# Covering a Greasy Patch Ringed by Charge: Binder Edits on a Pterin Pyrophosphokinase

The target was the bacterial enzyme 2-amino-4-hydroxy-6-hydroxymethyldihydropteridine pyrophosphokinase, which works in folate biosynthesis. The site posed a mixed chemical problem. Its middle was nonpolar, built largely from alanine, leucine and valine on helices, while its edges carried acids on one side and a loop with both arginines and aspartates on the other. A binder had to cover the middle with side chains of the right size and meet the charges at the rim with suitable partners. Structures and outcomes alike were computed here; no binding was measured.

Target sequence: MAQMVYLGLGSNLGDRARLLKEALAALRREGVEVLRISSVYESAPVGPVKEQPSFLNAVAELHTELEPDALLSLCLGIEGALGRVREKDKGPRTIDLDLLLAGDAILSSSELELPHPALTERAFVLGPLLELSPELADPRDGRPLVEHLARVAPTQPMRRVDDLMLR

Starting binder, a minibinder of 78 residues: QKKKEFQDFIIEVIQLLAEVLKFLKKNPPPTPSGREFARKLKKYAKKALRELYRLILSFWFPSDRDAEERKKREEEQQ

Here is the predicted structure of the unmutated complex.
């Protein structure tokens, strides 16, 4: 059965916008329908290392017949393929694809947890997610996700990037 | 303060609209005309939610363009 999945996308190394676009293109090539994509958000790196590039984050709403574990395997393959392409710079180029929600599914295994364990804690997840679907609630307790974003927004600054669209 | 009170109000409206959507999902009308009304109401509620959320996003996570527009409005009111 086809289902609605929210996927978090993040990158902080290399040509970040290109990596996000290539990840979406790879999903489409594998038959995953990308219904909507949020704005791109940029946040400063966390921690003492000031030279780290900022993160770009977005959320995609997907429609797919893949079961969550198969979709996870596909995402891991895409992450690996995109990381391997940048051999010239020597350092790893990070692209992260995180399953955030799959309908109302609540799954907990050694390989996959849905909803994503950081769903309620990160502005760079909640901001773009709620841009697409502000009515969402945590299926585990029914609490509206906008309450969590209001809680974390004051301490997790980021900005919406003008004129950058992932298609 | 006033800014926080306005933000809290917007969040309350978002929550109310989300409850409307939840009610309509759980209670589909039995008649075709009722179902059409519910479809329209869901459409407009979702649109309103997106606009309200976009407003709150411009306060919490402004883009460079959002910050520029706010600065212009403040200068015009002085």
């Amino acid at each position: 059965m086809a289902q609605m999945v929210y996927l978090g996308l993040g990158s902080n190394l290399g040509d970040r916008a290109r990596l996000l676009k290539e990840a979406l293109a790879a999903l489409r090539r594998e038959g995953v329908e990308v219904l909507r994509i949020s704005s791109v958000y940029e946040s400063a790196p966390v921690g003492p290392v000031k030279e780290q590039p900022s993160f770009l984050n977005a959320v995609a709403e997907l429609h797919t017949e893949l079961e969550p574990d198969a979709l996870l395997s596909l995402c891991l393959g895409i992450e690996g393929a995109l990381g391997r392409v940048r051999e010239k710079d020597k350092g790893p180029r990070t692209i992260d694809l995180d399953l955030l929600l799959a309908g109302d599914a609540i799954l907990s295994s050694s390989e996959l947890e849905l909803p994503h364990p950081a769903l309620t804690e990160r502005a760079f997840v909640l901001g773009p997610l709620l841009e697409l679907s502000p009515e969402l609630a945590d299926p585990r307790d029914g609490r509206p996700l906008v309450e969590h974003l209001a809680r974390v927004a004051p301490t997790q600054p980021m900005r919406r990037v003008d004129d950058l669209m992932l298609r | 303060q006033k800014k926080k009170e306005f933000q809290d109000f917007i969040i309350e409206v978002i929550q109310l609209l989300a409850e409307v959507l939840k009610f309509l999902k759980k209670n589909p009308p039995p008649t075709p005309s009722g179902r059409e009304f519910a479809r329209k109401l869901k459409k407009y509620a979702k649109k309103a939610l997106r606009e309200l959320y976009r407003l709150i996003l411009s306060f919490w996570f402004p883009s460079d363009r959002d910050a520029e527009e706010r600065k212009k409005r403040e200068e015009e009111q002085q």

The binder met the target with three helices and a short loop. From helix 1, I14, Q15, A18 and L21 faced the target's V146, P144 and E135. From helix 2, Y53, L57 and W60 covered the nonpolar middle, helped by F61 in the loop that followed. S63 in that loop, then D64, R65 and D66 at the start of helix 3, faced the target's charged stretch from R159 to D163. Each design below changed one or two binder residues in the current lead.

## I11V with D66E

The first design made two edits: I to V at position 11 and D to E at position 66. On helix 1, I11 had only grazed the target's V146 and A150. On helix 3, D66 had formed a salt bridge with the target's R160. Our model estimated that the pair of edits boosted binding, and the design became the current lead. V11 now sat firmly against V146, and E66 kept the salt bridge. Both edits preserved the character of the residue they replaced, which probably helped, but the two were not tested apart.

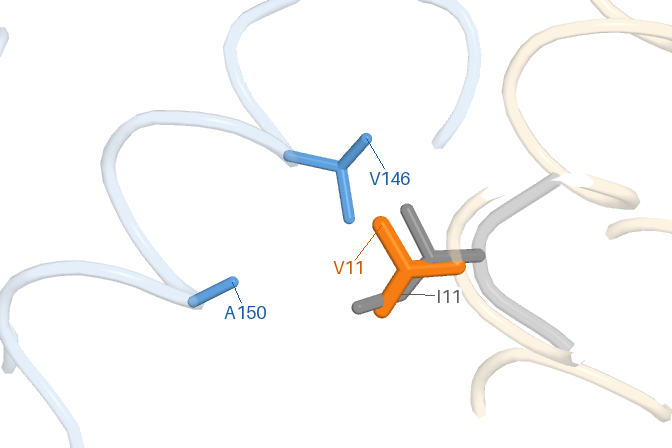
I11V in close-up, with the target's V146 and A150; the old side chain is gray, the new one orange and the target's residues blue. Each close-up shows one of several predicted models, with close polar atoms joined by dashes; the text goes by what most predictions agree on, which may be fewer bonds.

## Q15A with R65K

The next design combined Q to A at position 15 with R to K at position 65. Q15, on helix 1, had rested against the target's P144 and hydrogen-bonded to E147. R65, on helix 3, had formed salt bridges with D162 and D163, along with a backbone hydrogen bond to D162. Here's my read on Q15A with R65K: probably a gain in predicted affinity. This design became the current lead. A15 kept P144 but gave up the bond to E147, while K65 kept the backbone bond and the salt bridge with D163. Elsewhere, V11 reached A150 and L49 reached P134. That extra nonpolar contact may have outweighed the lost polar ones, though neither edit can claim the credit.

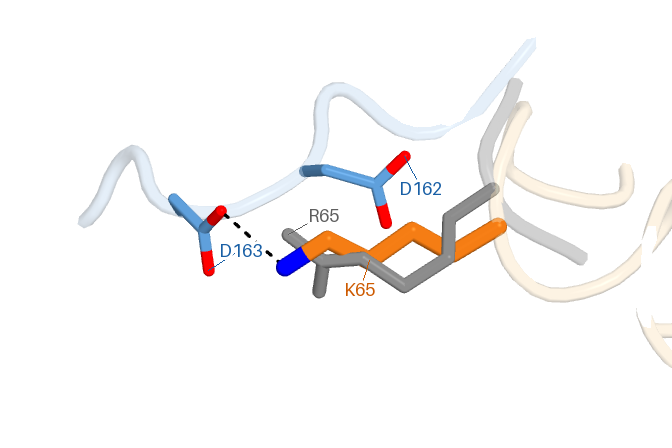
R65K in close-up, with the target's D162 and D163.

## D64P

This design changed D to P at position 64, the first residue of helix 3. D64 had a salt bridge with the target's R159 and a backbone hydrogen bond to D162, whose like charge also lay close by. Assessed with D64P, the binder was predicted to perform like the running best, so the current lead stayed in place. P64 still rested on R159 but lost both bonds. Removing the repulsion from D162 may have offset those losses.

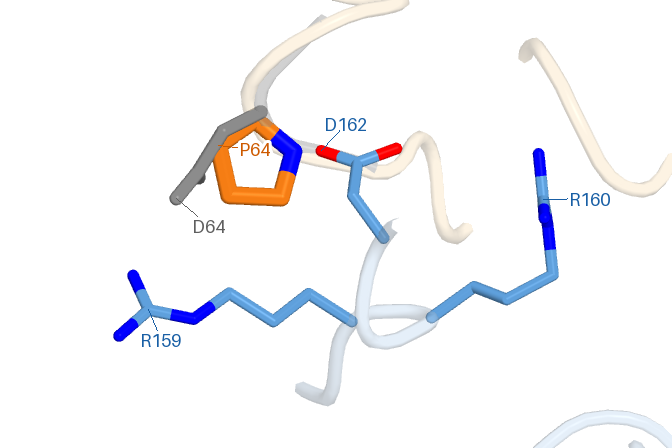
D64P in close-up, with the target's R159, R160 and D162.

## W60I

Here W became I at position 60, near the end of helix 2. W60 had lain across the target's L149, A150 and A153. Should the binder carry W60I, its affinity for the target was predicted to fall, and by a large margin. The edit was dropped. I60 made only slight contact with A153 and M158, although the neighboring L57 now touched R160. The likely reason is size: isoleucine is too small to cover the nonpolar surface that tryptophan had covered.

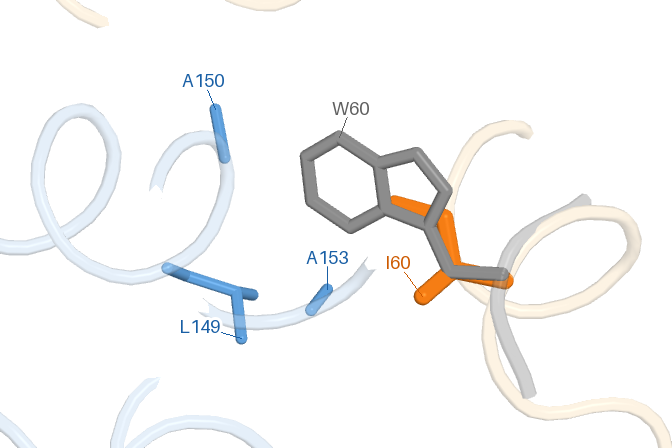
W60I in close-up, with the target's L149, A150 and A153.

## A18V with Y53W

This design paired A to V at position 18 with Y to W at position 53. A18, on helix 1, had sat against the target's E135. Y53, on helix 2, had touched L130, E131, P134 and L149, and its side chain had hydrogen-bonded to the backbone of G127. The pair was likely a setback, and a large one by prediction, so the current lead was kept. V18 added contact with P144, and W53 gained V146 and bonded to the backbone of L130 instead. In exchange, V11 lost V146, A15 lost P144 and L21 lost E135. The added bulk may have pushed helix 1 off its contacts, but which edit did so is unresolved.

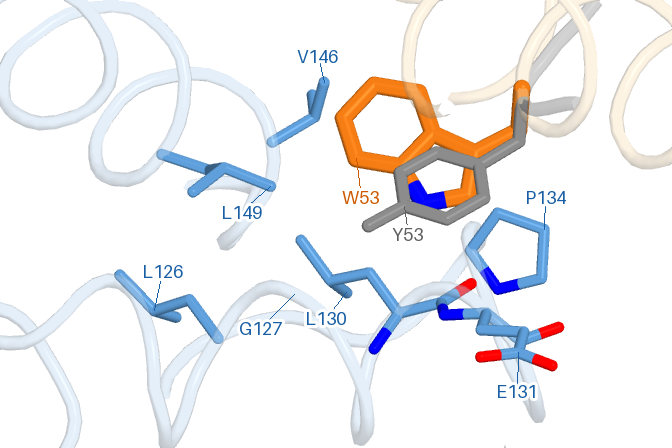
Y53W in close-up, with the target's L126, G127, L130, E131, P134, V146 and L149.

## Y53F with S63K

The edits were Y to F at position 53 and S to K at position 63. Y53 still had the contacts just described, including its bond to G127. S63, in the loop, had rested against the target's R160 and hydrogen-bonded to D162. In the event of Y53F with S63K, predicted affinity for the target would probably decrease, so the edits were not kept. F53 held its nonpolar contacts and added V146, but lost the bond to G127. K63 stayed against R160 and lost the bond to D162. Setting a positive lysine beside a positive arginine may have hurt, though the edits were never separated.

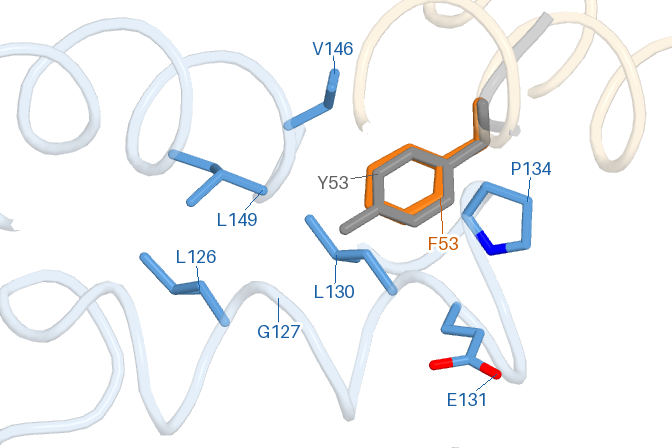
Y53F in close-up, with the target's L126, G127, L130, E131, P134, V146 and L149.

## A18Y with P62Q

This design changed A to Y at position 18 and P to Q at position 62. A18 had rested against the target's E135, and P62, in the loop, had made only faint contact with R159 and R160. Our model estimated that the pair greatly diminished binding, and the current lead stood. Neither new side chain could be placed reliably, so there are no new contacts to interpret. Tyrosine is far larger than alanine, and crowding at position 18 is one possible cause.

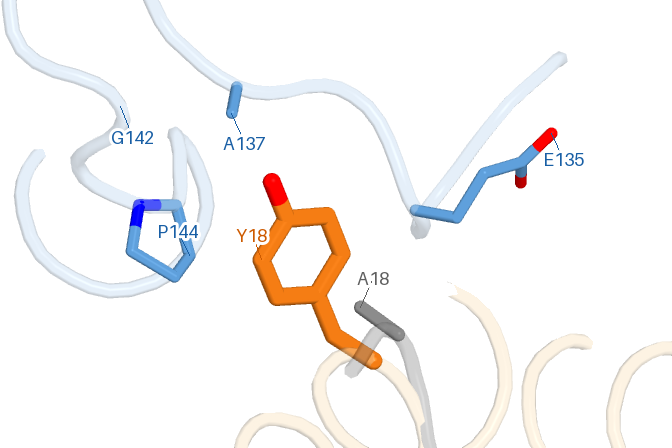
A18Y in close-up, with the target's E135, A137, G142 and P144.

## L49F

A single edit turned L into F at position 49 on helix 2, where leucine had touched the target's P134 and E135. Here's my read on L49F: probably a loss in predicted affinity, and a large one. The current lead was unchanged. F49 touched the same two residues, and P62 even gained a backbone-to-backbone hydrogen bond with R160, while L21 lost E135. These contacts don't account for so large a drop; the wider, flat ring may simply have fitted poorly.

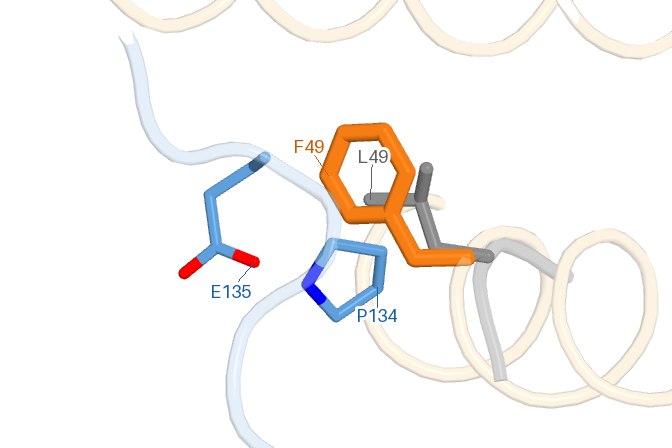
L49F in close-up, with the target's P134 and E135.

## W60V with E66W

Two edits were made: W to V at position 60 and E to W at position 66. W60 had covered the target's L149, A150 and A153, and E66 had held its salt bridge with R160. Assessed with both edits, the binder was predicted to underperform the running best by a wide margin, and it was set aside. The whole binder shifted on the target. V60 kept only A153, while W66 settled among E42, S43, A44, P157, M158 and R159. V11, L49 and L57 each lost a contact. The small valine and the missing salt bridge are both plausible causes.

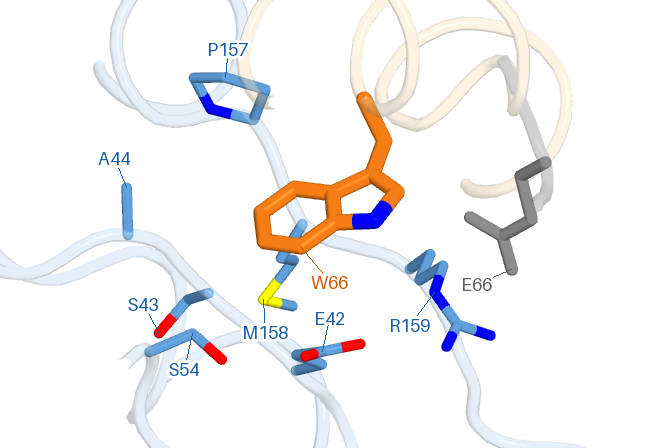
E66W in close-up, the old binder laid onto the new pose, with the target's E42, S43, A44, S54, P157, M158 and R159.

## A15R with L57Y

This design joined A to R at position 15 with L to Y at position 57. A15 had rested against the target's P144, and L57, on helix 2, against Y41. Should the binder carry both edits, its affinity for the target was predicted to fall, so the lead did not change. R15 stayed on P144, and Y57 moved to E131 and R160. F61 gained Y41 and a backbone hydrogen bond to R160, and P62 also bonded to R160 through its backbone. Only V11's touch on A150 was lost. The contacts therefore don't explain the decline.

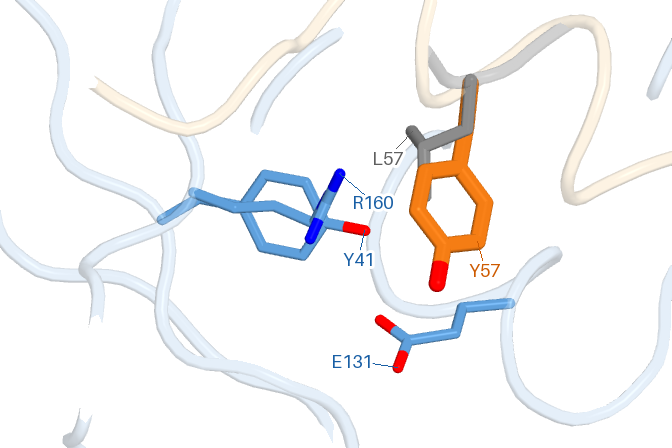
L57Y in close-up, with the target's Y41, E131 and R160.

## I14Y with W60Y

Both edits introduced tyrosine: I to Y at position 14 and W to Y at position 60. I14, on helix 1, had rested on the target's V146, while W60 had covered L149, A150 and A153. I14Y with W60Y was likely a setback, with a large predicted drop, and the lead was retained. Y14 added P134 and a hydrogen bond to its backbone. Y60 kept A150 and A153 and picked up P154, but lost L149. V11 lost V146, and Y53 lost P134 and L149. Poorer cover of the nonpolar middle is a reasonable inference, with the blame shared between the edits.

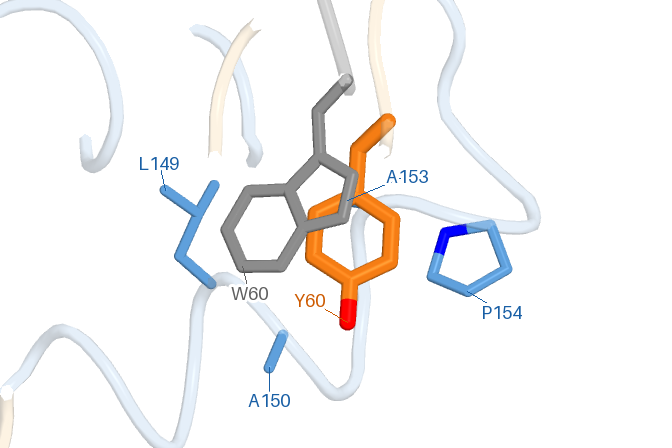
W60Y in close-up, with the target's L149, A150, A153 and P154.

## Y53M

Position 53 was now edited alone, from Y to M. Y53 had touched the target's L130, E131, P134 and L149 and bonded to the backbone of G127. In the event of Y53M, predicted affinity for the target would probably increase, and this design became the current lead. M53 gave up the bond to G127 and its contacts with E131 and L149, but kept L130 and P134 and gained V146. Around it, L57 moved from Y41 to E131, and F61 took up Y41. A flexible, nonpolar side chain may suit this mostly nonpolar spot better than one with a polar hydroxyl.

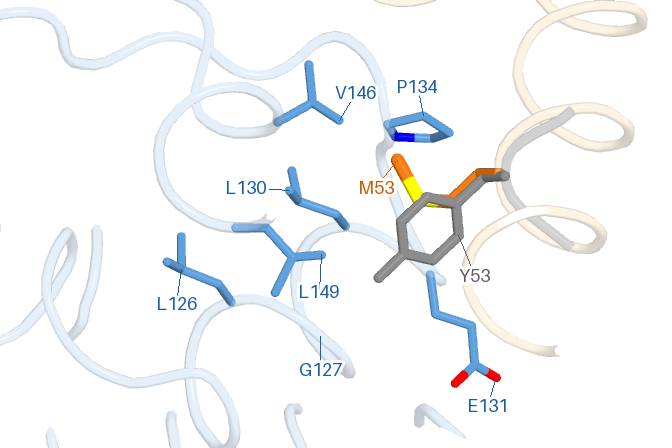
Y53M in close-up, with the target's L126, G127, L130, E131, P134, V146 and L149.

## L21V with F61R

The edits were L to V at position 21 and F to R at position 61. L21, on helix 1, had sat against the target's E135. F61, in the loop, had touched Y41, A123, L149, A153 and M158. Our model estimated that the pair strongly diminished binding, and it was rejected. V21 kept E135, but R61 touched only R159, and the binder shifted on the target. A15 lost P144 and S63 lost R160. Swapping an aromatic ring for a positive charge beside an arginine probably did much of the harm, though L21V came with it.

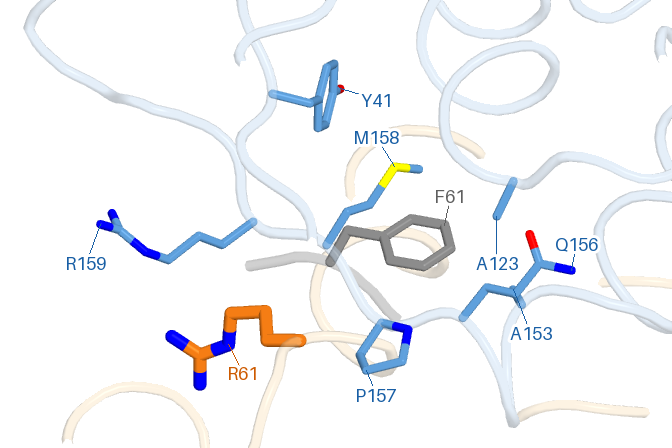
F61R in close-up, with the target's Y41, A123, A153, Q156, P157, M158 and R159.

## K25R

This design changed K to R at position 25, toward the end of helix 1, where lysine had no steady contact with the target. Here's my read on K25R: probably no real difference in predicted affinity. The lead stayed as it was. R25 found no steady contact either, and the positive charge was unchanged.

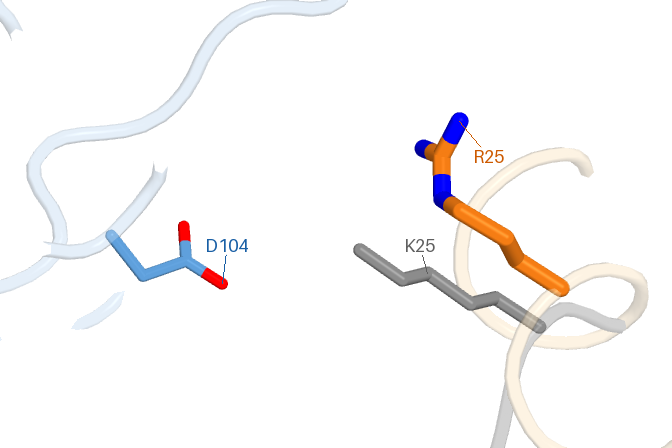
K25R in close-up, with the target's D104.

## E19R with A45I

E became R at position 19 on helix 1, and A became I at position 45 on helix 2. Neither old residue had a steady target contact. Assessed with both edits, the binder was predicted to perform like the running best, and the lead was kept. R19 brushed the target's P144 and E147, while I45 touched nothing steadily. Such faint contact would be expected to matter little.

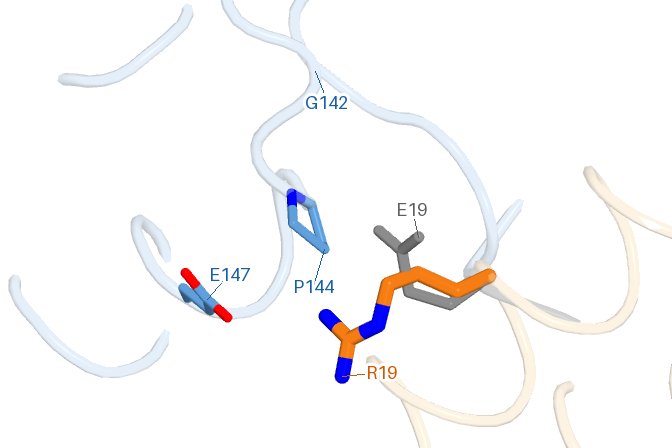
E19R, from the design that also carried A45I, with the target's G142, P144 and E147.

## F61L with D64S

This design combined F to L at position 61 with D to S at position 64. F61 had the five contacts listed earlier, and D64 had its salt bridge with the target's R159 and backbone bond to D162. Should the binder carry F61L with D64S, its affinity for the target was predicted to fall sharply. The current lead survived. L61 kept Y41 and M158 but lost A123, L149 and A153. S64 only skimmed R159, R160 and D162. The smaller, non-aromatic leucine probably left nonpolar surface open, although the lost salt bridge may have contributed.

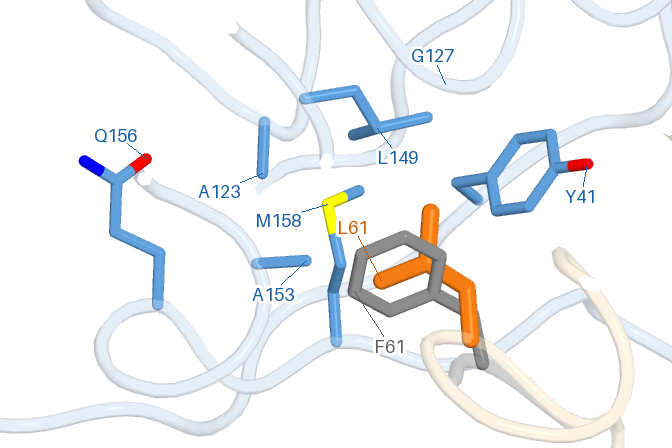
F61L in close-up, with the target's Y41, A123, G127, L149, A153, Q156 and M158.

## S58I

S became I at position 58 on helix 2, where serine had made no steady contact with the target. S58I was likely a wash by prediction, and the lead did not change. I58 made no steady contact either, which fits a position facing away from the interface.

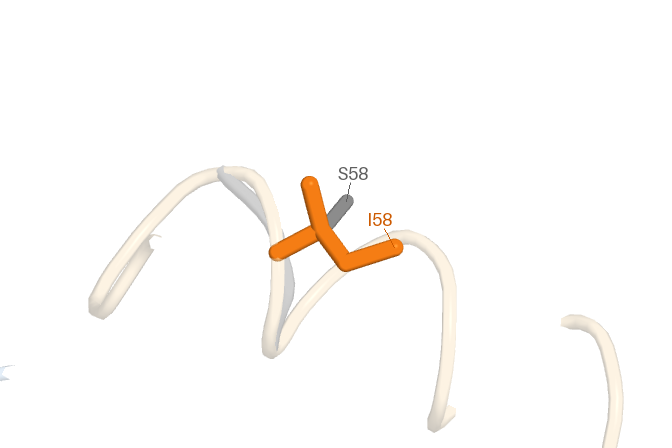
S58I in close-up, with no target residue close enough to be drawn.

## E19R alone

E to R at position 19 was then tried without a partner. E19 had no steady target contact. In the event of E19R, predicted affinity for the target will probably stay put, so the edit was not adopted. R19 now rested on the target's P144 and formed a salt bridge with E147. A new salt bridge at the rim may gain little if both charges were already well served by water.

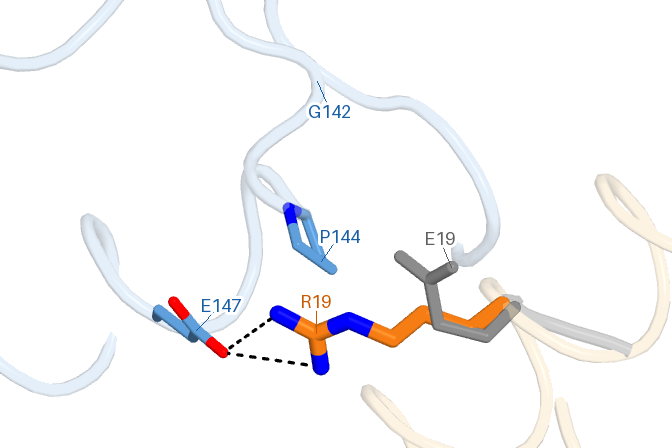
E19R as a single edit, with the target's G142, P144 and E147.

## The best design

The overall best was the lead set by Y53M, which also carried I11V, D66E, Q15A and R65K. It was predicted to bind far better than the starting binder.

Final binder: QKKKEFQDFIVEVIALLAEVLKFLKKNPPPTPSGREFARKLKKYAKKALRELMRLILSFWFPSDKEAEERKKREEEQQ

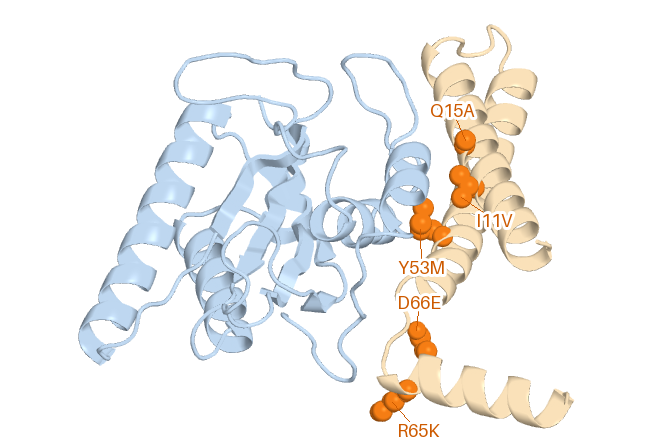
The whole final complex, with the target pale blue, the binder pale orange and the side chains that differ from the start shown as orange spheres.

## What this target wants from a binder

The predictions favor a broad nonpolar core with matched charges at its edge. W60 looked hardest to replace: isoleucine alone cost a great deal, and valine and tyrosine also did badly, though each came with another edit. F61 appears to need its aromatic bulk, since arginine and leucine both fell far behind, again in pairs. At position 53, methionine was favored over tyrosine, while phenylalanine and tryptophan were tested only alongside other edits.

Helix 1 seems to want modest nonpolar residues close to the target: V11, I14, A15 and A18. Larger side chains at 14, 15 and 18 appeared only in weaker designs, always with a partner edit. On helix 2, L49 should stay leucine, because phenylalanine alone was costly.

At the charged rim, K65 facing the target's D163 and E66 facing R160 were both part of the best design. S63 is a sensible keep, since lysine there came with a loss, though not by itself. D64 is less certain: proline was tolerated, despite the loss of a salt bridge. Edits at 19, 25 and 58 changed little, nor did A45I when paired with E19R, so the predictions favor spending effort on the core before adding charges around it.